Nanobody mutations against a Bacteroidota RNA-binding protein

The target is an RNA-binding protein from Bacteroidota: MEFSLQGKPHIELNKLLKLLSIAESGGAANQMISDGHILRNSKIETRKRCKLIIGDVIAIQDQDVTILITT

The starting nanobody, numbered sequentially along its chain, is: DVQLVESGGGLVQAGGSLRLSCAASGFTLSDNNMYWGRQAPGKGREWVSGIDDDDGMTAYASSVKGRFTISRDNAKNTLYLQMNNLKPEDTALYYCAKIRSGGSGYNYFLKNGYWGQGTQVTVSS

A model of the two together, with the target as the first chain:
């Protein structure tokens, strides 16, 4: 799936997970990230407020889903 | 108490448009991430669109991107889904939702959300 930044320079990883309904809350998103469930560009990402930019690819471990960050 | 009431569904020909409304009560709509979901006959619930409670960023399922627009009117405490260029595969019960506490992982809102009764959208070919 794709996520458009809608003219903003970035979106924080924990906000993205909440907005896409992957996590129910900021706390749940932060826990998913710190537990190593999220890959950014094929590497485990543990920074809760990681700034995602155009071209970043997010994958959720144990799910067959990827998110491409676009314009 | 949290209540979500959808309206604006109906029968429409392919290529047509509808605007769905979701009247919220028991909470401030703009303080919550809000979502539209749908359930087609014989299928599970599908996430359709979301809108952020902070700066109003939006997200869409790939099947509806470019055709549907989520928006809200904070003064009326109401969420909207403008649906353009409707296709027969858009036929479903449409519901708005907010996340309740608890749970984690993919498809969370389908498991632990507050959602309304839904409004039926039927698209004829």
């Amino acid at each position: 799936m794709e996520f458009s930044l809608q003219g903003k320079p970035h979106i924080e990883l924990n906000k993205l997970l909440k907005l896409l309904s992957i996590a129910e809350s900021g706390g749940a998103a932060n826990q998913m990230i710190s537990d190593g469930h999220i890959l950014r560009n094929s590497k485990i990402e543990t920074r809760k407020r990681c700034k995602l930019i155009i071209g970043d690819v997010i994958a959720i471990q144990d799910q067959d889903v990827t998110i491409l960050i676009t314009t | 108490d949290v209540q979500l009431v959808e309206s604006g569904g109906g029968l429409v020909q392919a290529g047509g448009s509808l605007r769905l409304s979701c009247a919220a009560s028991g909470f401030t709509l703009s303080d919550n991430n809000m979502y539209w979901g749908r359930q087609a006959p014989g299928k599970g619930r599908e996430w359709v669109s979301g809108i952020d409670d902070d700066d109003g960023m939006t997200a869409y399922a790939s099947s509806v991107k470019g055709r549907f627009t989520i928006s809200r009117d904070n003064a009326k405490n109401t969420l909207y889904l403008q649906m353009n260029n409707l296709k027969p595969e858009d036929t479903a019960l449409y519901y708005c939702a907010k996340i309740r506490s608890g749970g984690s992982g993919y498809n969370y809102f389908l498991k632990n959300g507050y959602w309304g009764q839904g409004t039926q959208v039927t698209v004829s070919s």

Every structure and every statement about binding here comes from computation, not from experiment.

The first candidate changes aspartate 52 to asparagine in CDR2 and is a poorer predicted binder than the starting design, which remains the incumbent. Asp52 rests against the target's Lys15 and forms a salt bridge with it, whereas the mutant cannot be placed reliably on the target. Asparagine has nearly the same shape, so the missing negative charge is the likely cause.

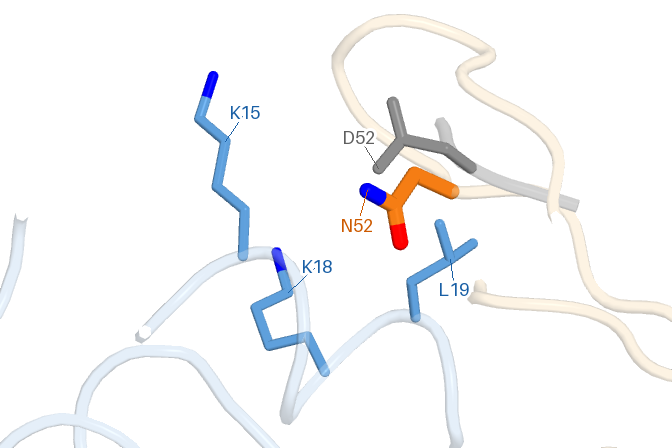
Aspartate 52 to asparagine, with the old side chain in gray, the new one in orange, and target residues Lys15, Lys18 and Leu19 in blue. Each close-up shows one of several predicted models, with close polar atoms joined by dashes; a bond that most other predictions lack is treated as absent in the text.

The second candidate makes three CDR3 mutations: asparagine 107 to serine, tyrosine 108 to glycine and glycine 113 to leucine. Together they are predicted to boost binding, and all three pass into the new incumbent. Leu113 lies against the target's Ser21, where glycine has no lasting contact, while positions 107 and 108 only graze the target before and after. Elsewhere, the binder's Tyr35 and Trp47 gain contacts with target Leu19, and Asp52 gains a salt bridge to target Lys18, although CDR2 loses other salt bridges and some packing. The added leucine surface and the reduced bulk at 108 could both help, but this candidate does not separate them.

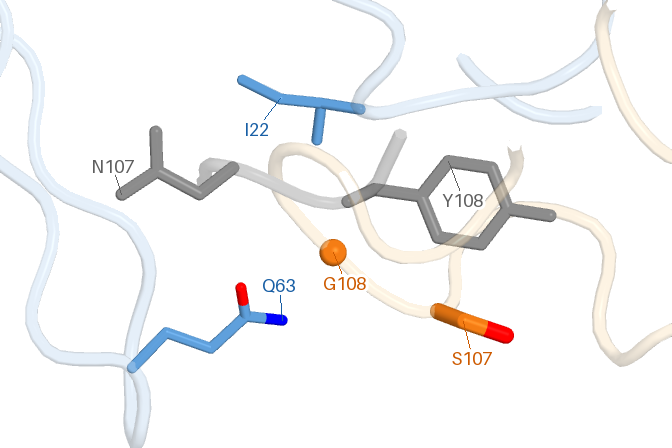
Tyrosine 108 to glycine and asparagine 107 to serine near target Ile22 and Gln63, with the old binder laid onto the new pose.

Changing asparagine 33 to isoleucine in CDR1 is disfavored by the calculation and is not kept. Asn33 hydrogen bonds to the backbone of the target's Glu24. Isoleucine has no polar side-chain group and leans on target Lys18 instead, which apparently does not make up for the lost bond.

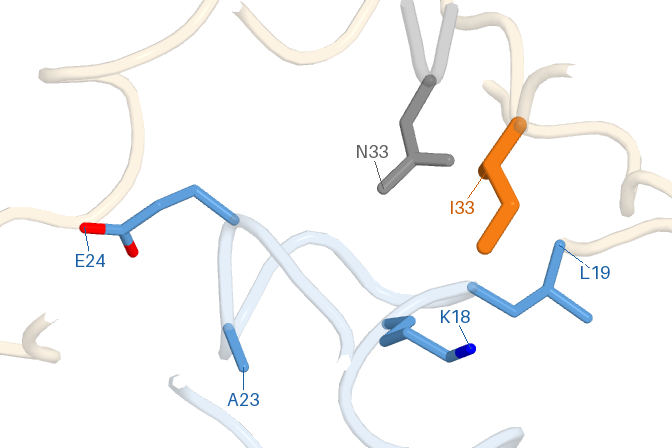
Asparagine 33 to isoleucine, with target Lys18, Leu19, Ala23 and Glu24.

The next candidate combines serine 101 to isoleucine, glycine 102 to aspartate and glycine 108 to glutamate, all in CDR3. The set is predicted to be harmless but no improvement, so the incumbent stays. Ile101 only brushes the target's Glu24, Asp102 finds no stable partner, and Glu108 settles against target Gln63. New hydrogen bonds run from the binder's Ser62 to target Thr70 and from its Ser107 backbone to Gln63, so added contacts do not necessarily improve a prediction.

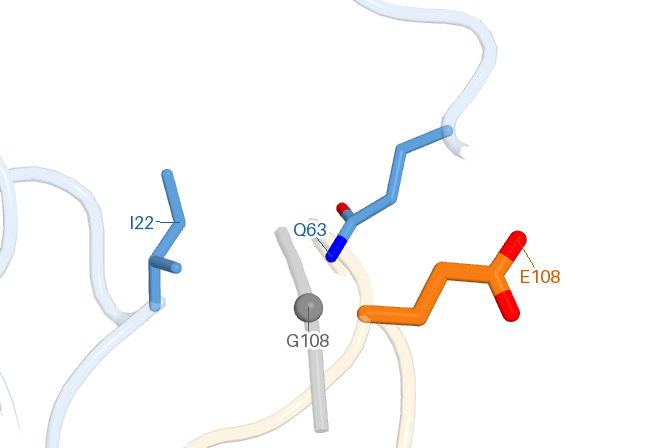
Glycine 108 to glutamate, with target Ile22 and Gln63.

With leucine 110 to isoleucine in CDR3, the nanobody is expected to be a much weaker binder, and leucine is retained. Either side chain makes only glancing contact with the target's Ser21. The differences lie elsewhere: framework Trp47 loses its hydrogen bond to the backbone of target Leu19, while the binder's Asn33 gains one to the backbone of target Lys18. Isoleucine branches closer to the main chain and may shift the loop, but the local contacts do not explain so large an effect.

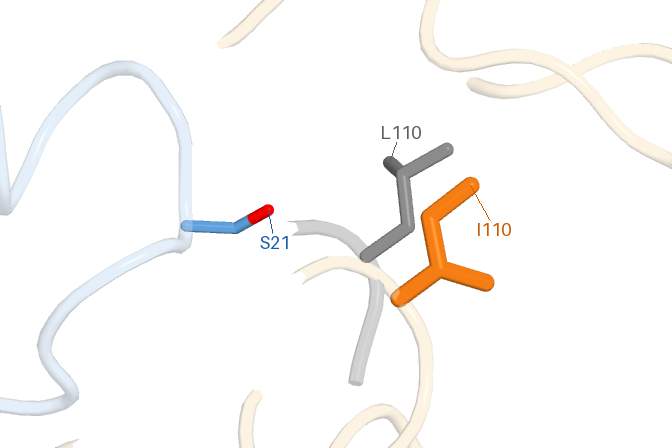
Leucine 110 to isoleucine, with target Ser21.

Changing asparagine 112 to arginine in CDR3 gives a better predicted binder, which becomes the incumbent. Asn112 lightly touches the target's Glu24, and Arg112 has no persistent contact at all. It is tempting to imagine a salt bridge to that glutamate, but none is modelled, and the contacts leave the gain unexplained.

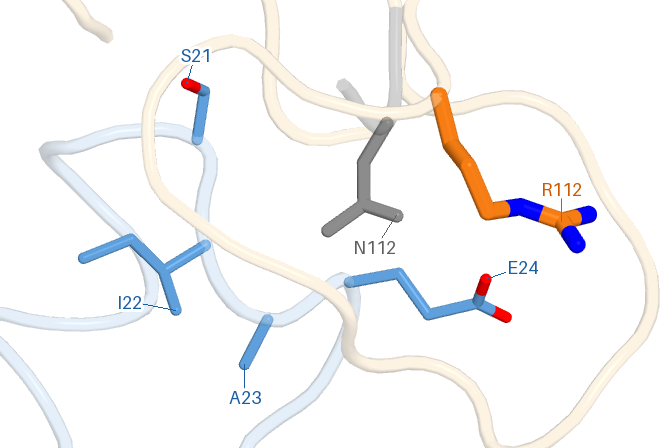
Asparagine 112 to arginine, with target Ser21, Ile22, Ala23 and Glu24.

Serine 104 to lysine, also in CDR3, is predicted to be helpful and joins the incumbent. Serine skims the target's Ala28, while the longer lysine also just reaches Asp35. The backbone of the binder's Leu110 gains a hydrogen bond to target Ser21 as well. A loose attraction between lysine and aspartate may help position the loop, even without a salt bridge.

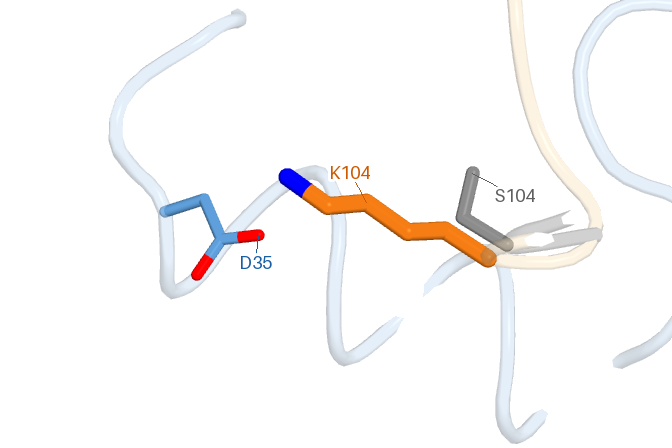
Serine 104 to lysine, with target Asp35.

The candidate carrying glycine 108 to isoleucine is strongly disfavored by the calculation and is dropped. In the incumbent, this CDR3 glycine makes light contact with the target's Ser21, Ile22, Ile60 and Gln63. Isoleucine presses on Gln63, but the binder loses the Asn33 hydrogen bond to target Glu24, along with the packing of Trp47 on target Phe3 and of Ile99 on target Ala23. A bulky hydrophobic group here seems to disturb how the rest of the nanobody sits.

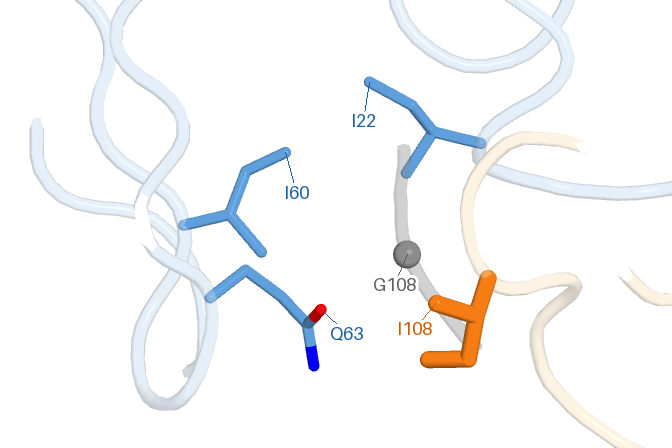
Glycine 108 to isoleucine, with target Ile22, Ile60 and Gln63.

Another CDR3 candidate brings together serine 101 to histidine, lysine 104 to leucine and glycine 108 to leucine. It is a far poorer predicted binder, and none of the three is kept. His101 turns a faint contact with the target's Glu24 into a hydrogen bond and Leu108 rests on target Gln63, while Leu104 loses touch with the target. Some contacts appear elsewhere, but the binder's Asn33 and Trp47 give up their hydrogen bonds to the target backbone at Glu24 and Leu19. Leu108 is a plausible cause, given the isoleucine result, though the other mutations may contribute.

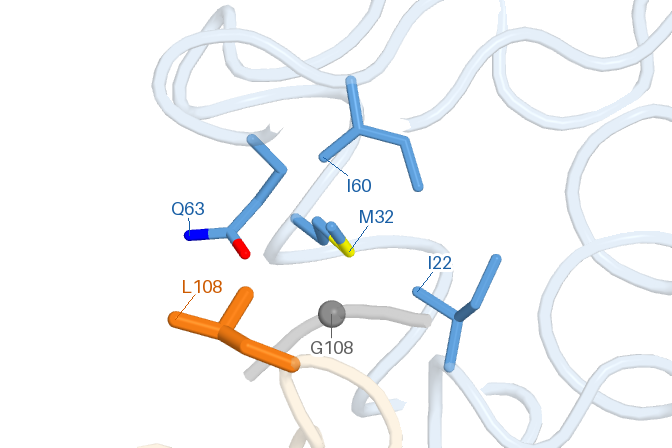
Glycine 108 to leucine, with target Ile22, Met32, Ile60 and Gln63.

Aspartate 54 to glutamine in CDR2 is tried alongside glycine 105 to leucine and lysine 111 to tyrosine in CDR3. The combination is predicted to diminish binding sharply, leaving the incumbent in place. Before the change, Asp54 only grazes the target's Lys18, Gly105 forms a backbone-to-backbone hydrogen bond with target Glu24, and Lys111 lies along target Gln63. Afterward, no dependable bound arrangement emerges. Leucine may not fit where glycine brings two backbones close, but its share of the effect cannot be isolated.

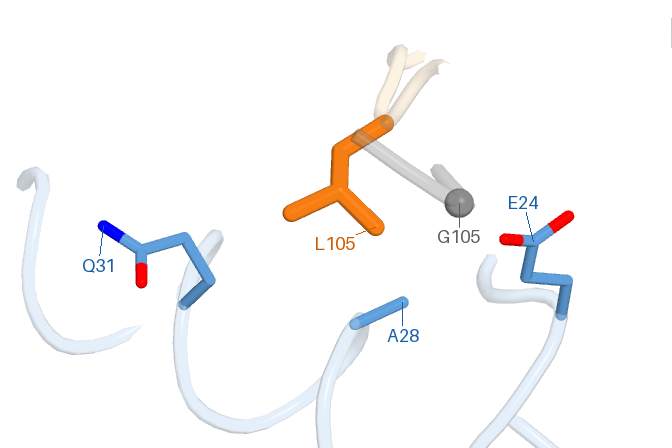
Glycine 105 to leucine, with target Glu24, Ala28 and Gln31.

Glycine 108 to tyrosine restores the starting residue at this CDR3 position. The candidate is expected to be a weaker binder, so glycine stays. The ring sits against the target's Gln63, and the binder's Leu110 loses its backbone hydrogen bond to target Ser21. This single reversal suggests that removing tyrosine contributes to the second candidate's gain, although the surrounding loop now differs.

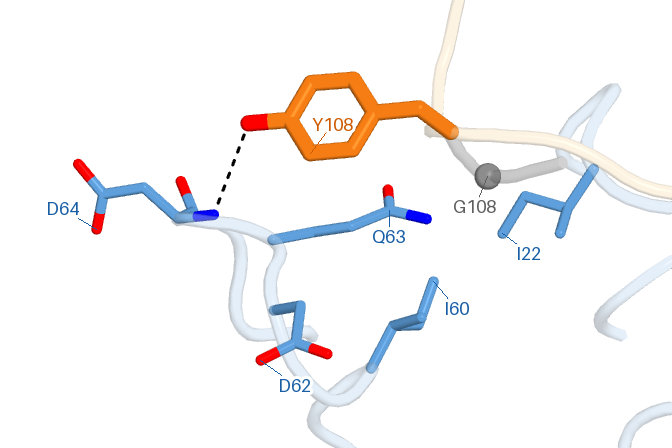
Glycine 108 to tyrosine, with target Ile22, Ile60, Asp62, Gln63 and Asp64.

Lysine 104 to methionine in CDR3 is predicted to be harmful and is set aside. Methionine keeps the same light contacts with the target's Ala28 and Asp35, yet the hydrogen bond from binder Leu110 to target Ser21 disappears. Since methionine offers similar length without charge, and lysine also outperforms serine, the positive charge is probably what counts.

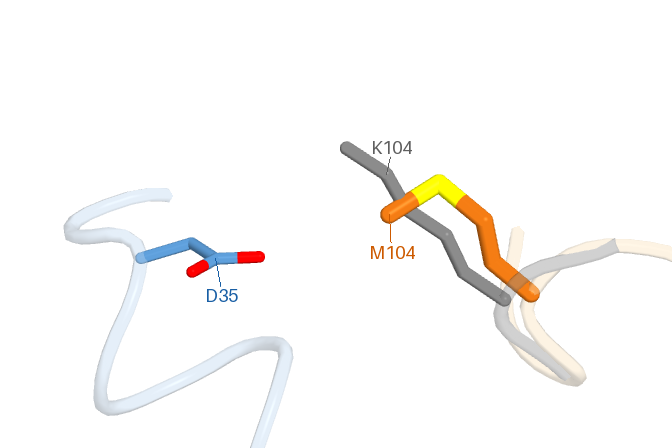
Lysine 104 to methionine, with target Asp35.

Mutating glycine 108 to phenylalanine yields a much poorer predicted binder, and the incumbent is unchanged. Phenylalanine lies on the target's Gln63, but its CDR3 neighbor Phe109 loses a backbone hydrogen bond to that residue. In the framework, Trp47 comes away from target Phe3 and Ser62 from target Glu2. Bulk alone may not be the problem at 108: purely hydrophobic replacements fare worst, tyrosine is less damaging, and flexible, charged glutamate is tolerated, at least alongside two other mutations.

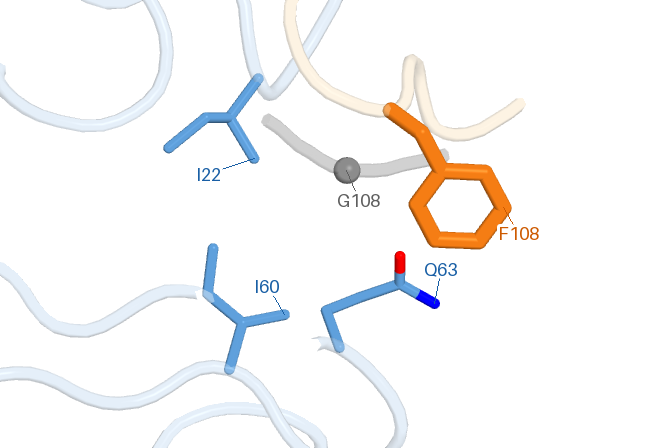
Glycine 108 to phenylalanine, with target Ile22, Ile60 and Gln63.

Tyrosine 35 to arginine in CDR1 is heavily disfavored by the calculation and is not adopted. Tyr35 hydrogen bonds to the backbone of the target's Lys18 and fits against its Leu19 and Ser21. With arginine, the nanobody has no reliable placement. Losing the ring probably removes a close fit, and a positive charge near Lys18 may add repulsion.

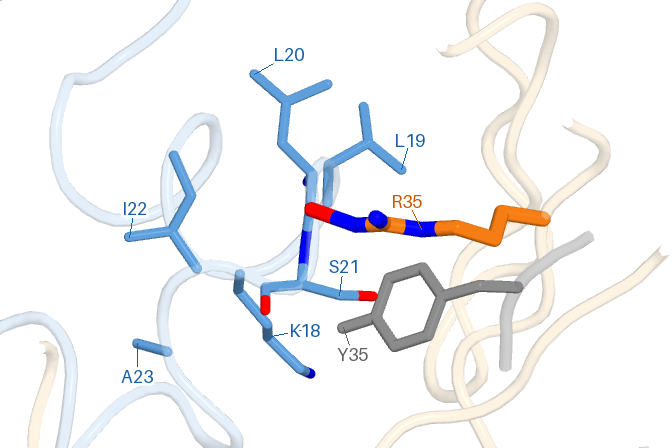
Tyrosine 35 to arginine, with target residues Lys18 through Ala23.

On its own, lysine 111 to tyrosine in CDR3 is predicted to be very harmful, so lysine remains. Lys111 rests against the target's Gln63, whereas tyrosine holds no lasting contact. The binder's Asn33, Trp47 and Lys65 also lose contacts with target Glu24, Phe3 and Ser4, respectively, which suggests that the rigid ring unsettles the wider interface. This mutation could account for much of the loss in the earlier triple mutant containing it, though that does not clear the other two.

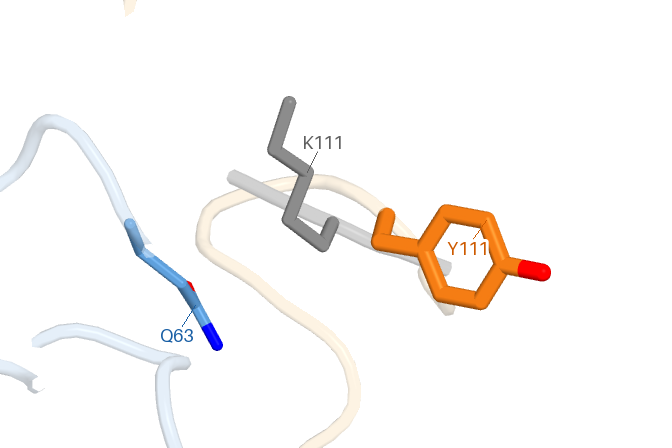
Lysine 111 to tyrosine, with target Gln63.

Alanine 59 to leucine in CDR2 is predicted to diminish binding and is not carried forward. Alanine nestles against the target's Phe3 and Leu19, while leucine meets Leu19 and Leu20. The binder's Phe109 picks up packing on Phe3 and its Tyr106 bonds to target His37, but hydrogen bonds from Ser62 to target Glu2 and from the Phe109 backbone to target Gln63 are lost. The larger side chain appears to rearrange a hydrophobic patch that alanine already fits.

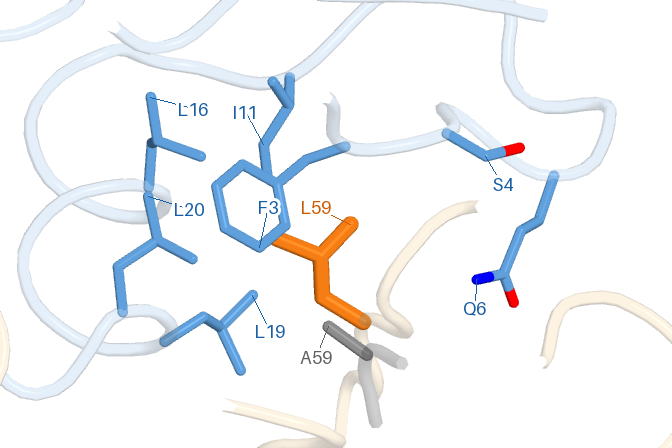
Alanine 59 to leucine, with target residues including Phe3, Leu19 and Leu20.

The best design overall carries asparagine 107 to serine, tyrosine 108 to glycine, glycine 113 to leucine, asparagine 112 to arginine and serine 104 to lysine. It is a far better predicted binder than the start, with an interface modelled at moderate confidence.

Its sequence is: DVQLVESGGGLVQAGGSLRLSCAASGFTLSDNNMYWGRQAPGKGREWVSGIDDDDGMTAYASSVKGRFTISRDNAKNTLYLQMNNLKPEDTALYYCAKIRSGGKGYSGFLKRLYWGQGTQVTVSS

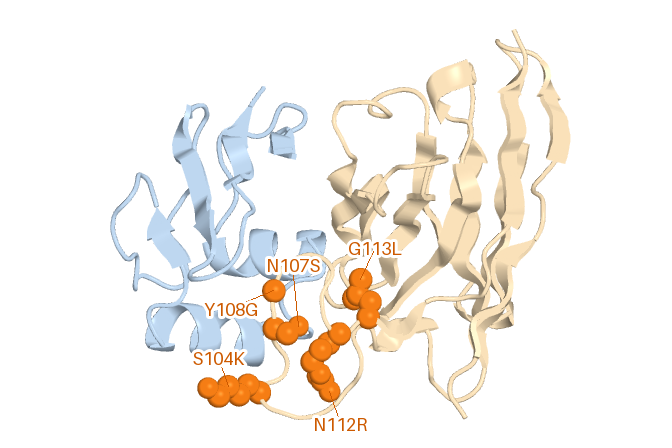
The whole final complex, with the target in pale blue, the binder in pale orange and side chains that differ from the start as orange spheres.

The predictions favor a binder that meets the target's Lys15 and Lys18 with acidic side chains, here Asp52, Asp53 and Asp55. They favor covering the target's hydrophobic Met1, Phe3, Leu19 and Leu20 with Trp47, Met57, Phe109 and a small residue at 59. The target backbone from Lys18 to Glu24 takes hydrogen bonds from the binder's Asn33, Tyr35 and Trp47 and from the CDR3 main chain at 105 and 107, while Tyr106 lies along the target helix and bonds to its Asp35. Several of these roles rest on modelled contacts alone, without a mutation to test them.

Within CDR3, the calculation prefers lysine at 104 and 111, glycine at 108, leucine at 110 and arginine at 112, with Ser107 and Leu113 supported only as part of a group. It disfavors removing the charge at 52, 104 or 111, replacing the hydrogen-bonding residues at 33 and 35, swapping leucine for isoleucine at 110, and adding hydrophobic bulk at 59 or 108, where new local contacts come at the expense of others across the interface.